The surface that this binder covers on bacterial holo-[acyl-carrier-protein] synthase is mostly helical and rich in arginine. Among its charged side chains lie phenylalanines and a leucine, and a loop bearing valine and isoleucine adjoins them. The structures and binding effects described here are all computed predictions, not experimental findings.

Target sequence: MIHGIGTDIVQIERVQRSLDRHGARFAARILAASERDGFAASRDPARFLAKRFAAKEAFGKALGTGVAIPATLHAVAVDHDERGKPLYCYGTALAGFLAERGLSAHLSLTDEVDYVVAFALIEKR

Starting minibinder, 65 residues: RVNYEDLSNDEVDQEYWYFTQMLRQARSELQEEGLDEEERRSLRDDIRSAEENIEDLEEIQRRRQ

Predicted complex (target, then binder):
């Protein structure tokens, strides 16, 4: 059963301008702890941030809460499987919230030169 | 002290977007369980700062319409 879907589009230049002006403070507000090493190693930090931001916005929309408790920007993380496919990971509280409700989320990310698009689908067992 | 009067309309819009995202996130985090008093104070300071900057930016947007 589909609980909800969410999409988000992020202009990479908007993220780049915020990163240029506000630096680490901006990145820290978006990134979960598990994402910090990947960000530090990225050759394109603005695109990295844009992908995470879009994915987390899409997740909040699919859940129906938006980016709000329990699905804050720090509670949702993006990781990749062994084949490089992007997937969602969660802090302990959010993981519990989803498990109690039988919810599982799926992520699709794509980007072009100027934009990132994220699509989230949340299903209920 | 930030002076937004020298920013272009695009730069004002960009800063408005930035602070509205920061405000939304800080407000949501303040509602989390398990925060200690230092964490709560830091989030309240961030919220107040974002609100003040948003108000300044909205004033400029209003005057330039």
């Amino acid at each position: 059963m589909i609980h909800g879907i969410g999409t988000d589009i992020v202009q990479i230049e908007r993220v780049q301008r915020s990163l240029d002006r506000h630096g680490a403070r901006f990145a820290a507000r978006i990134l979960a702890a598990s994402e910090r090493d990947g960000f530090a190693a990225s050759r394109d930090p603005a695109r990295f941030l844009a992908k995470r931001f879009a994915a987390k916005e899409a997740f909040g929309k699919a859940l129906g809460t938006g980016v709000a408790i329990p699905a804050t920007l720090h509670a949702v993380a993006v990781d990749h499987d062994e084949r490089g496919k992007p997937l969602y990971c969660y802090g302990t509280a959010l993981a519990g919230f989803l498990a109690e409700r039988g919810l599982s989320a799926h992520l699709s990310l794509t980007d072009e030169v100027d934009y990132v698009v994220a699509f989230a689908l949340i299903e209920k067992r | 002290r930030v002076n937004y009067e020298d920013l272009s309309n695009d730069e004002v819009d960009q800063e408005y977007w930035y602070f509205t995202q920061m405000l939304r996130q800080a407000r949501s985090e303040l509602q989390e369980e398990g925060l200690d008093e230092e964490e709560r104070r830091s989030l309240r300071d961030d919220i107040r700062s974002a609100e003040e900057n948003i108000e300044d930016l909205e004033e400029i947007q209003r005057r330039r319409q």

The binder lays its first helix along this surface. Its Q14 and E15 meet the target's polar stretch from R14 to H22, while its W17, Y18, Q21 and M22 cover the region around target F26 and F53. Farther along, its S28 and E32 reach the target loop at I69. Each candidate is made from the incumbent, the best design so far, and compared with it. Mutations always refer to binder residues.

The first candidate carries V2→D, and relative to the starting design its predicted binding is essentially unchanged. The valine, in the binder's opening loop, only grazes target R21, and the aspartate makes no lasting contact. A negative charge seems to offer little without a settled partner, and the starting design remains the incumbent.

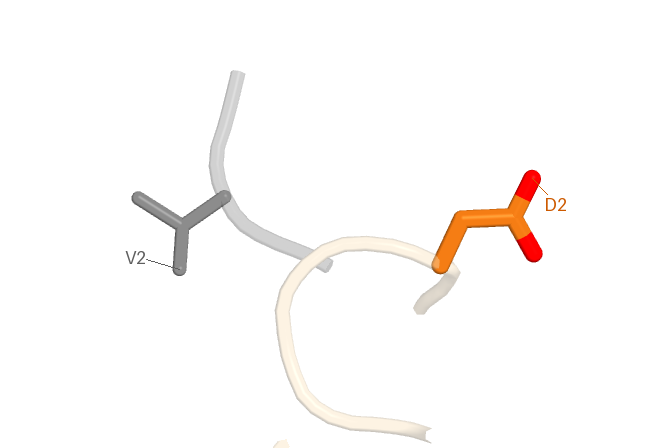
V2→D, with the old binder laid onto the new pose, the old side chain gray and the new one orange; target residues, blue in close-ups, are too distant to be drawn here. Dashes in these pictures mark polar contacts in a single prediction; the text follows the consensus of the predictions, so the two can differ.

One would expect the E32→V candidate to bind the target more tightly than the incumbent. In the loop after the first helix, glutamate rests against target I69, whereas valine only brushes it. However, binder Q31 now leans on I69, and binder E29 exchanges its salt bridge with target R29 for a hydrogen bond to target T72 and packing against H74. The gain may come from these adjustments or from removing a charge beside a nonpolar side chain. The mutation is kept.

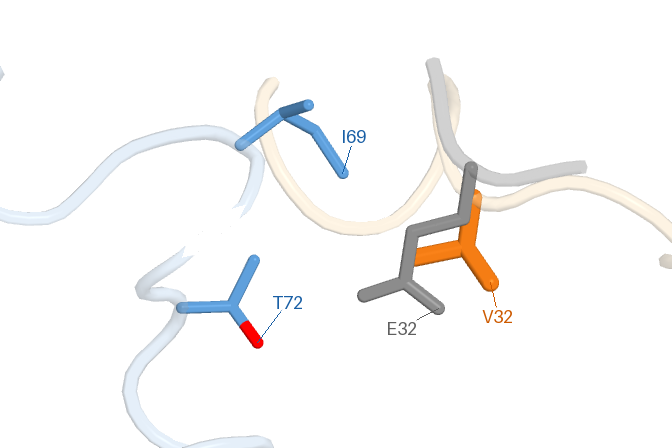
E32→V beside target I69 and T72.

The S28→A mutation is predicted to leave the binder better able to bind the target. Serine, late in the first helix, hydrogen-bonds to the backbone of target I69; alanine gives this up and lightly touches target V67, A68, I69 and T72. Alanine favors helices and is easier to remove from water, which may outweigh the lost bond. This candidate becomes the incumbent.

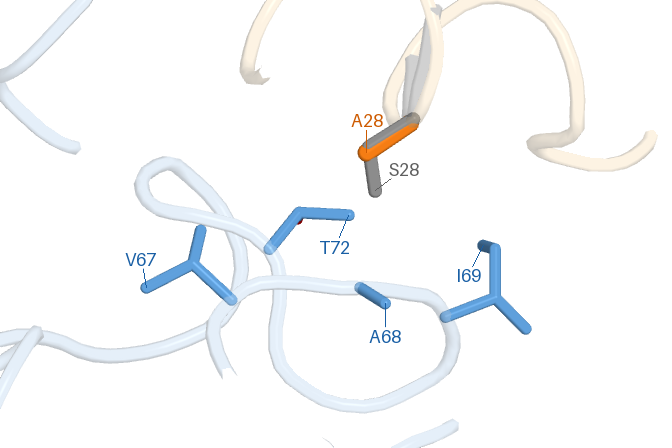
S28→A with target V67, A68, I69 and T72.

Next to the incumbent, the E15→D candidate is predicted to bind far worse. Both acids form a salt bridge with target R21 and a hydrogen bond to H22, but aspartate, one methylene shorter, no longer packs against R21. Reach therefore seems to matter as well as charge, and aspartate's poorer fit to a helix may add to the cost. E15 stays.

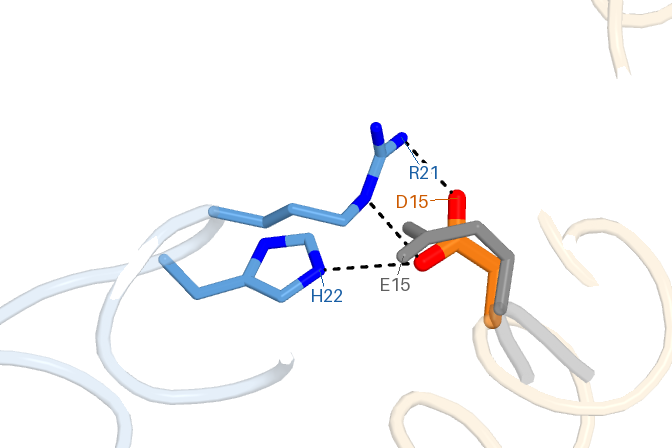
E15→D with target R21 and H22.

Modelled in complex with the target, the V2→Q candidate seems no different as a binder. Glutamine turns a glancing contact with target R21 into a hydrogen bond, but such a bond near a chain end may gain little over bonding to water. The incumbent stands.

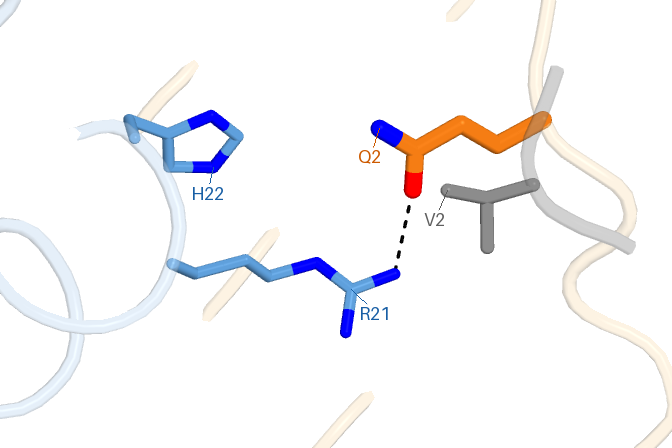
V2→Q near target R21 and H22.

For Q14→Y together with E29→S, the computed effect on binding is strongly unfavorable. Tyrosine still lies against target R14 and R17 but loses glutamine's hydrogen bonds to the R14 backbone and S18. Serine gives up glutamate's bonding and packing with target T72 and H74. The salt bridge from binder D10 to target R17 also disappears, as does the hydrogen bond from binder Q25 to the backbone of target L73. Neither mutation can be blamed alone, and both are dropped.

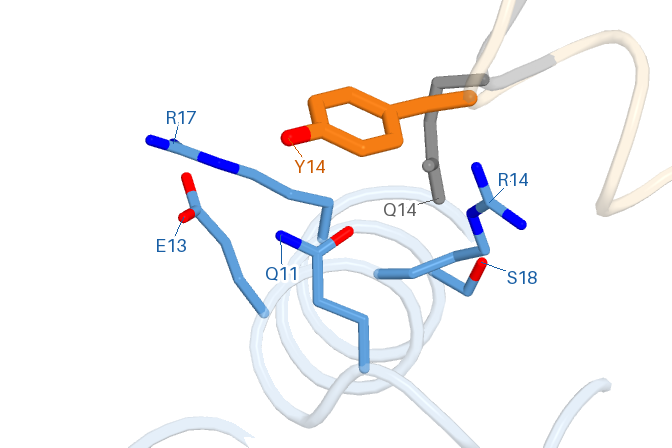
Q14→Y among target Q11, E13, R14, R17 and S18.

With Y18→N and E29→S, predicted binding deteriorates sharply. In the incumbent, Y18 lies against target H22 and F26, and E29 engages target T72 and H74. The candidate cannot be placed reliably on the target, so its contacts are unknown. Loss of the aromatic ring is a plausible cause, but E29→S is shared with the previous candidate and could contribute to both results. The pair is discarded.

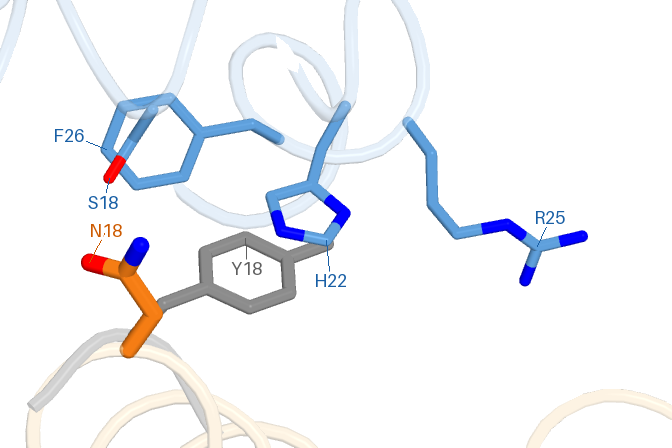
Y18→N laid onto the earlier design's pose, with target S18, H22, R25 and F26.

The L7→F candidate would be expected to bind more tightly than the incumbent. Leucine, in the loop before the first helix, has no persistent contact, whereas phenylalanine settles against target R21. An aromatic face suits arginine's flat, positively charged end and its aliphatic stem, which probably helps here. Binder D13 also gains a salt bridge with target R14. F7 is carried forward.

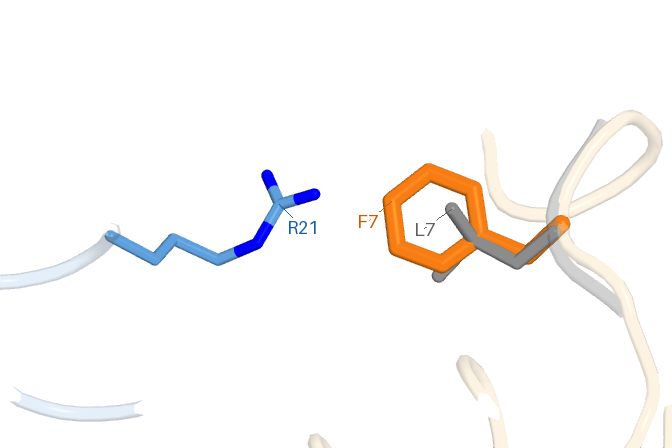
L7→F beside target R21.

The E11→Q mutation is predicted to leave the binder about as able to bind as before. Either side chain, early in the first helix, merely skims target R17, so the charge appears dispensable. The bridge from binder D13 to target R14 is lost without evident cost. The incumbent keeps E11.

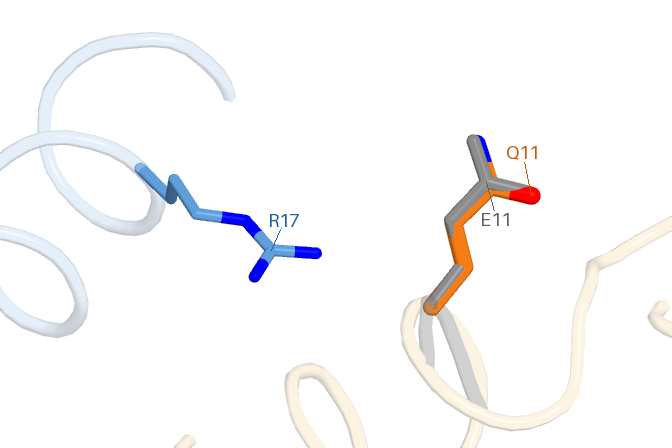
E11→Q beside target R17.

Compared with the incumbent, the candidate combining Q25→I and A26→T binds better in the model. Glutamine lies against target R29 and L73; isoleucine keeps L73 and meets target F53 instead, placing a nonpolar side chain between nonpolar partners. Binder position 26 only grazes target R29 as either alanine or threonine. The contacts suggest improved hydrophobic packing, but the mutations are not tested separately, so the credit belongs to the pair. Both are kept.

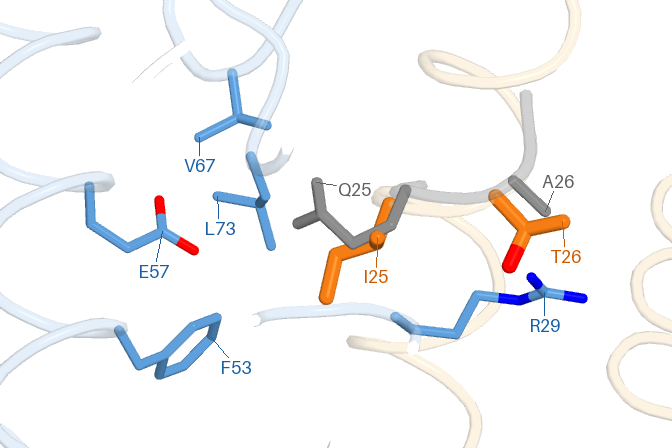
Q25→I and A26→T with target R29, F53, E57, V67 and L73.

The modelled D13→E candidate appears to be neither a stronger nor a weaker binder. The longer acid reaches from the first helix to form a salt bridge with target R14, which aspartate scarcely contacts. The cost of ordering flexible, hydrated side chains may cancel the attraction. D13 remains.

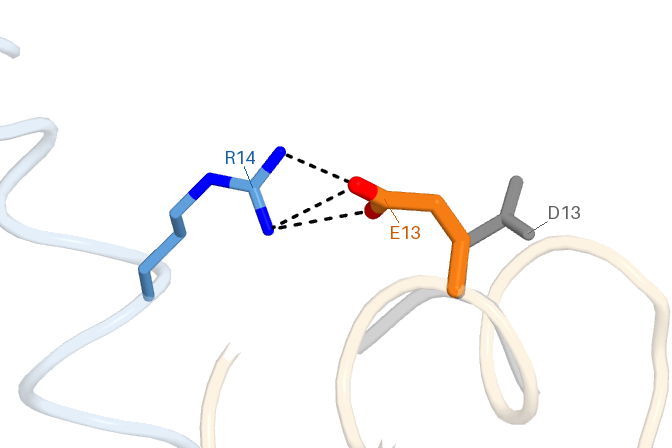
D13→E beside target R14.

The predicted effect of D10→F with M22→Q is highly unfavorable for binding. In the incumbent, D10 forms a salt bridge with target R17, and M22 nestles against target F26 and R29. No dependable bound arrangement emerges for the candidate. Removing the charge, making a packing residue polar, or both could be responsible, and neither mutation is adopted.

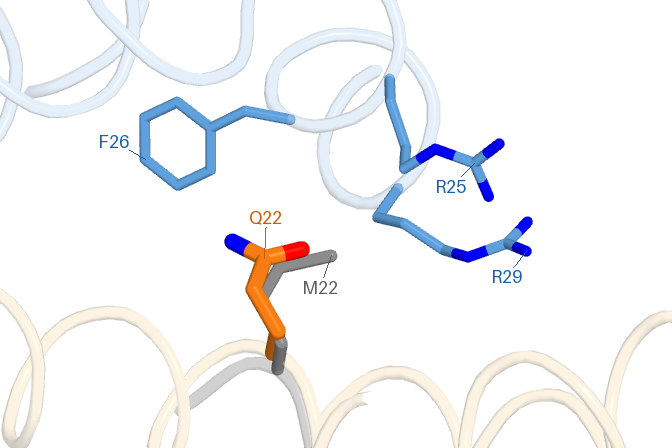
M22→Q laid onto the earlier design's pose, with target R25, F26 and R29.

With S42→D, on the second helix, computed binding holds roughly steady. Serine hardly reaches target R29, while aspartate forms salt bridges with target R25 and R29. Binder D46 already supplies an acid to this region, which may limit the value of another. The incumbent is unchanged.

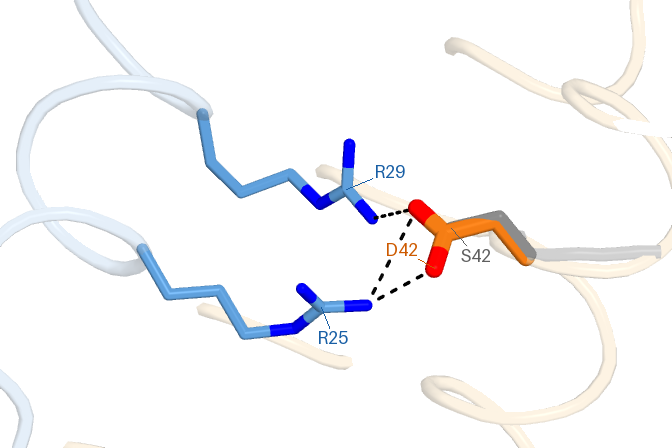
S42→D with target R25 and R29.

One would expect the Q14→N candidate to bind about as tightly as the incumbent. The shorter amide retains the hydrogen bond to target S18 and the packing against R17, but loses glutamine's bonding and packing with target R14. Binder D10 also loses its bridge to R17. The lost contacts thus appear dispensable in this setting, though Q14 is retained.

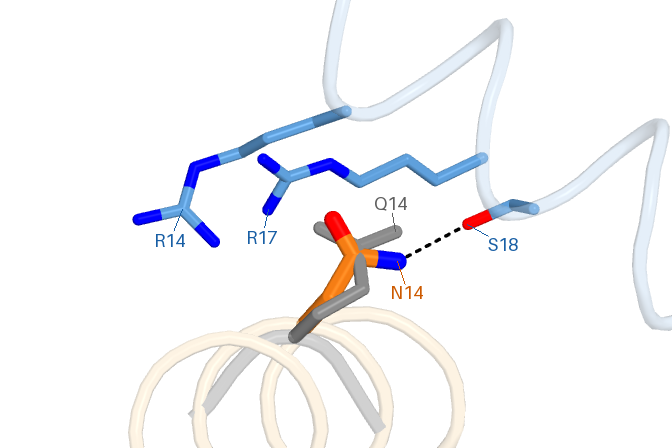
Q14→N with target R14, R17 and S18.

The T26→D mutation is expected to leave the binder's hold on the target much the same. Aspartate packs against target R29 and forms a salt bridge with it, where threonine makes only slight contact. Meanwhile, binder F19 loses its packing with target H22, and binder I25 with target F53. Gains and losses may balance, and T26 stays.

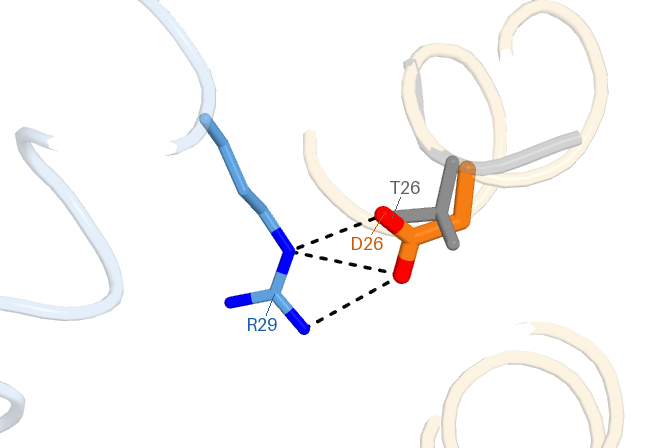
T26→D beside target R29.

Next to the incumbent, the Y18→F candidate is predicted to bind about equally well. Both rings rest against target S18, H22 and F26, suggesting that the ring does the work and the hydroxyl adds little. The incumbent keeps its tyrosine.

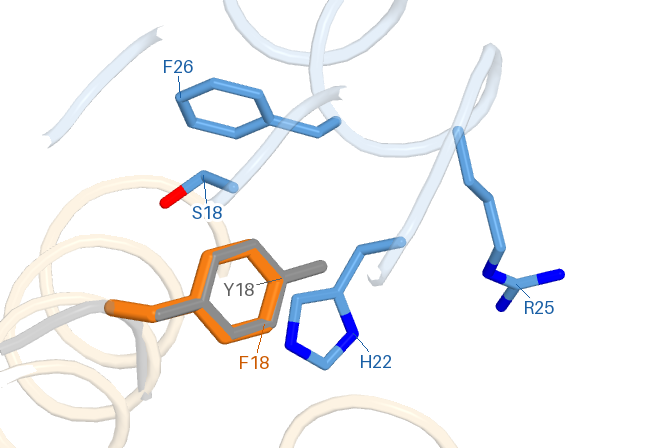
Y18→F with target S18, H22, R25 and F26.

Modelled with the target, the candidate bearing Q14→E and W17→E seems a weaker binder. E14 forms salt bridges with target R14 and R17 in place of glutamine's hydrogen bonds, while E17 retains none of tryptophan's packing against target R14, F26 and F53. Binder E29 and S42 gain hydrogen bonds to target T72 and R29, respectively, but binder D10 loses its bridge to target R17, and binder E15 its packing against target R21. Added charge pairing apparently fails to repay the lost packing, although the mutations' separate effects are unknown. Both are set aside.

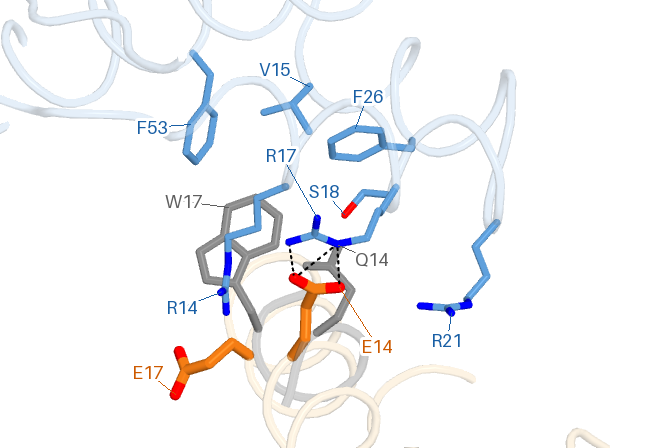
Q14→E and W17→E among target residues including R14, R17, F26 and F53.

For N9→D, the computed effect on binding is neutral. Neither residue, near the start of the first helix, maintains contact with the target, and extra negative charge alone seems not to help. N9 stays.

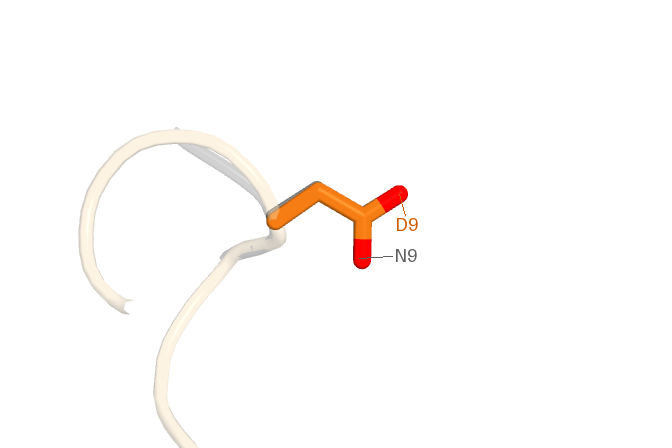
N9→D, with no target residue near enough to be drawn.

When E11→Q is made in the present incumbent, predicted binding again changes little. Glutamate and glutamine each brush target R17, as they did before binder positions 25 and 26 changed. The mutation is not kept.

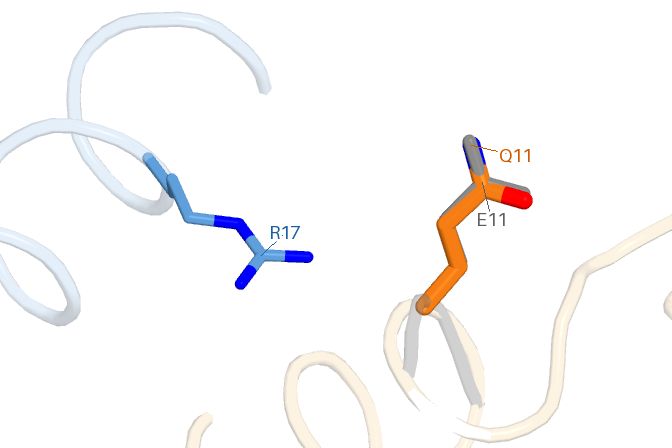
E11→Q with target R17.

The best design overall carries L7→F, Q25→I, A26→T, S28→A and E32→V. It is predicted to bind far better than the start, with a confidently modelled interface.

Final sequence: RVNYEDFSNDEVDQEYWYFTQMLRITRAELQVEGLDEEERRSLRDDIRSAEENIEDLEEIQRRRQ

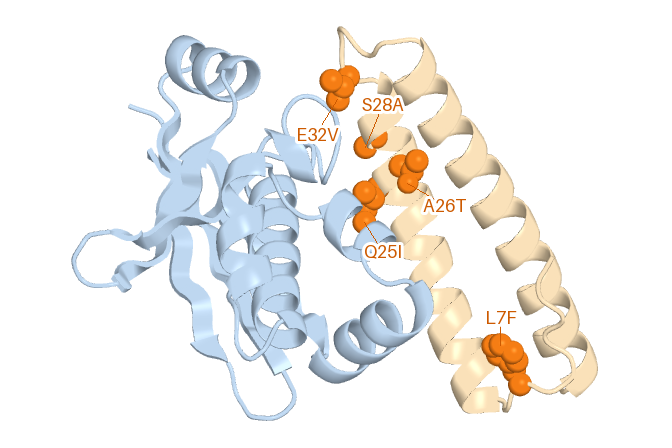
The final complex, with the target pale blue, the binder pale orange and the side chains that differ from the start shown as orange spheres.

Against this target, the predictions favor a helix with an aromatic and aliphatic center. Binder W17, a ring at position 18 (tyrosine or phenylalanine), M22 and I25 together cover target F26, F53 and L73, although the evidence for their importance comes from paired mutations. Beside the target's I69 loop, small nonpolar residues are preferred: alanine at binder position 28 and valine at 32. Target R21 is best served by phenylalanine at binder position 7 and the full length of glutamate at 15. The favored designs also keep an amide at binder position 14, bonded to target S18, and a glutamate at 29, bonded to target H74.

The changes to avoid are shortening binder E15 and, on the evidence of the pairs, making the central packing residues polar or giving up the hydrogen bonds of positions 14 and 29 together. Despite the target's many arginines, new salt bridges from binder positions 13, 26 and 42 bring no predicted gain. Every favored step instead makes some part of the interface less polar or adds an aromatic contact.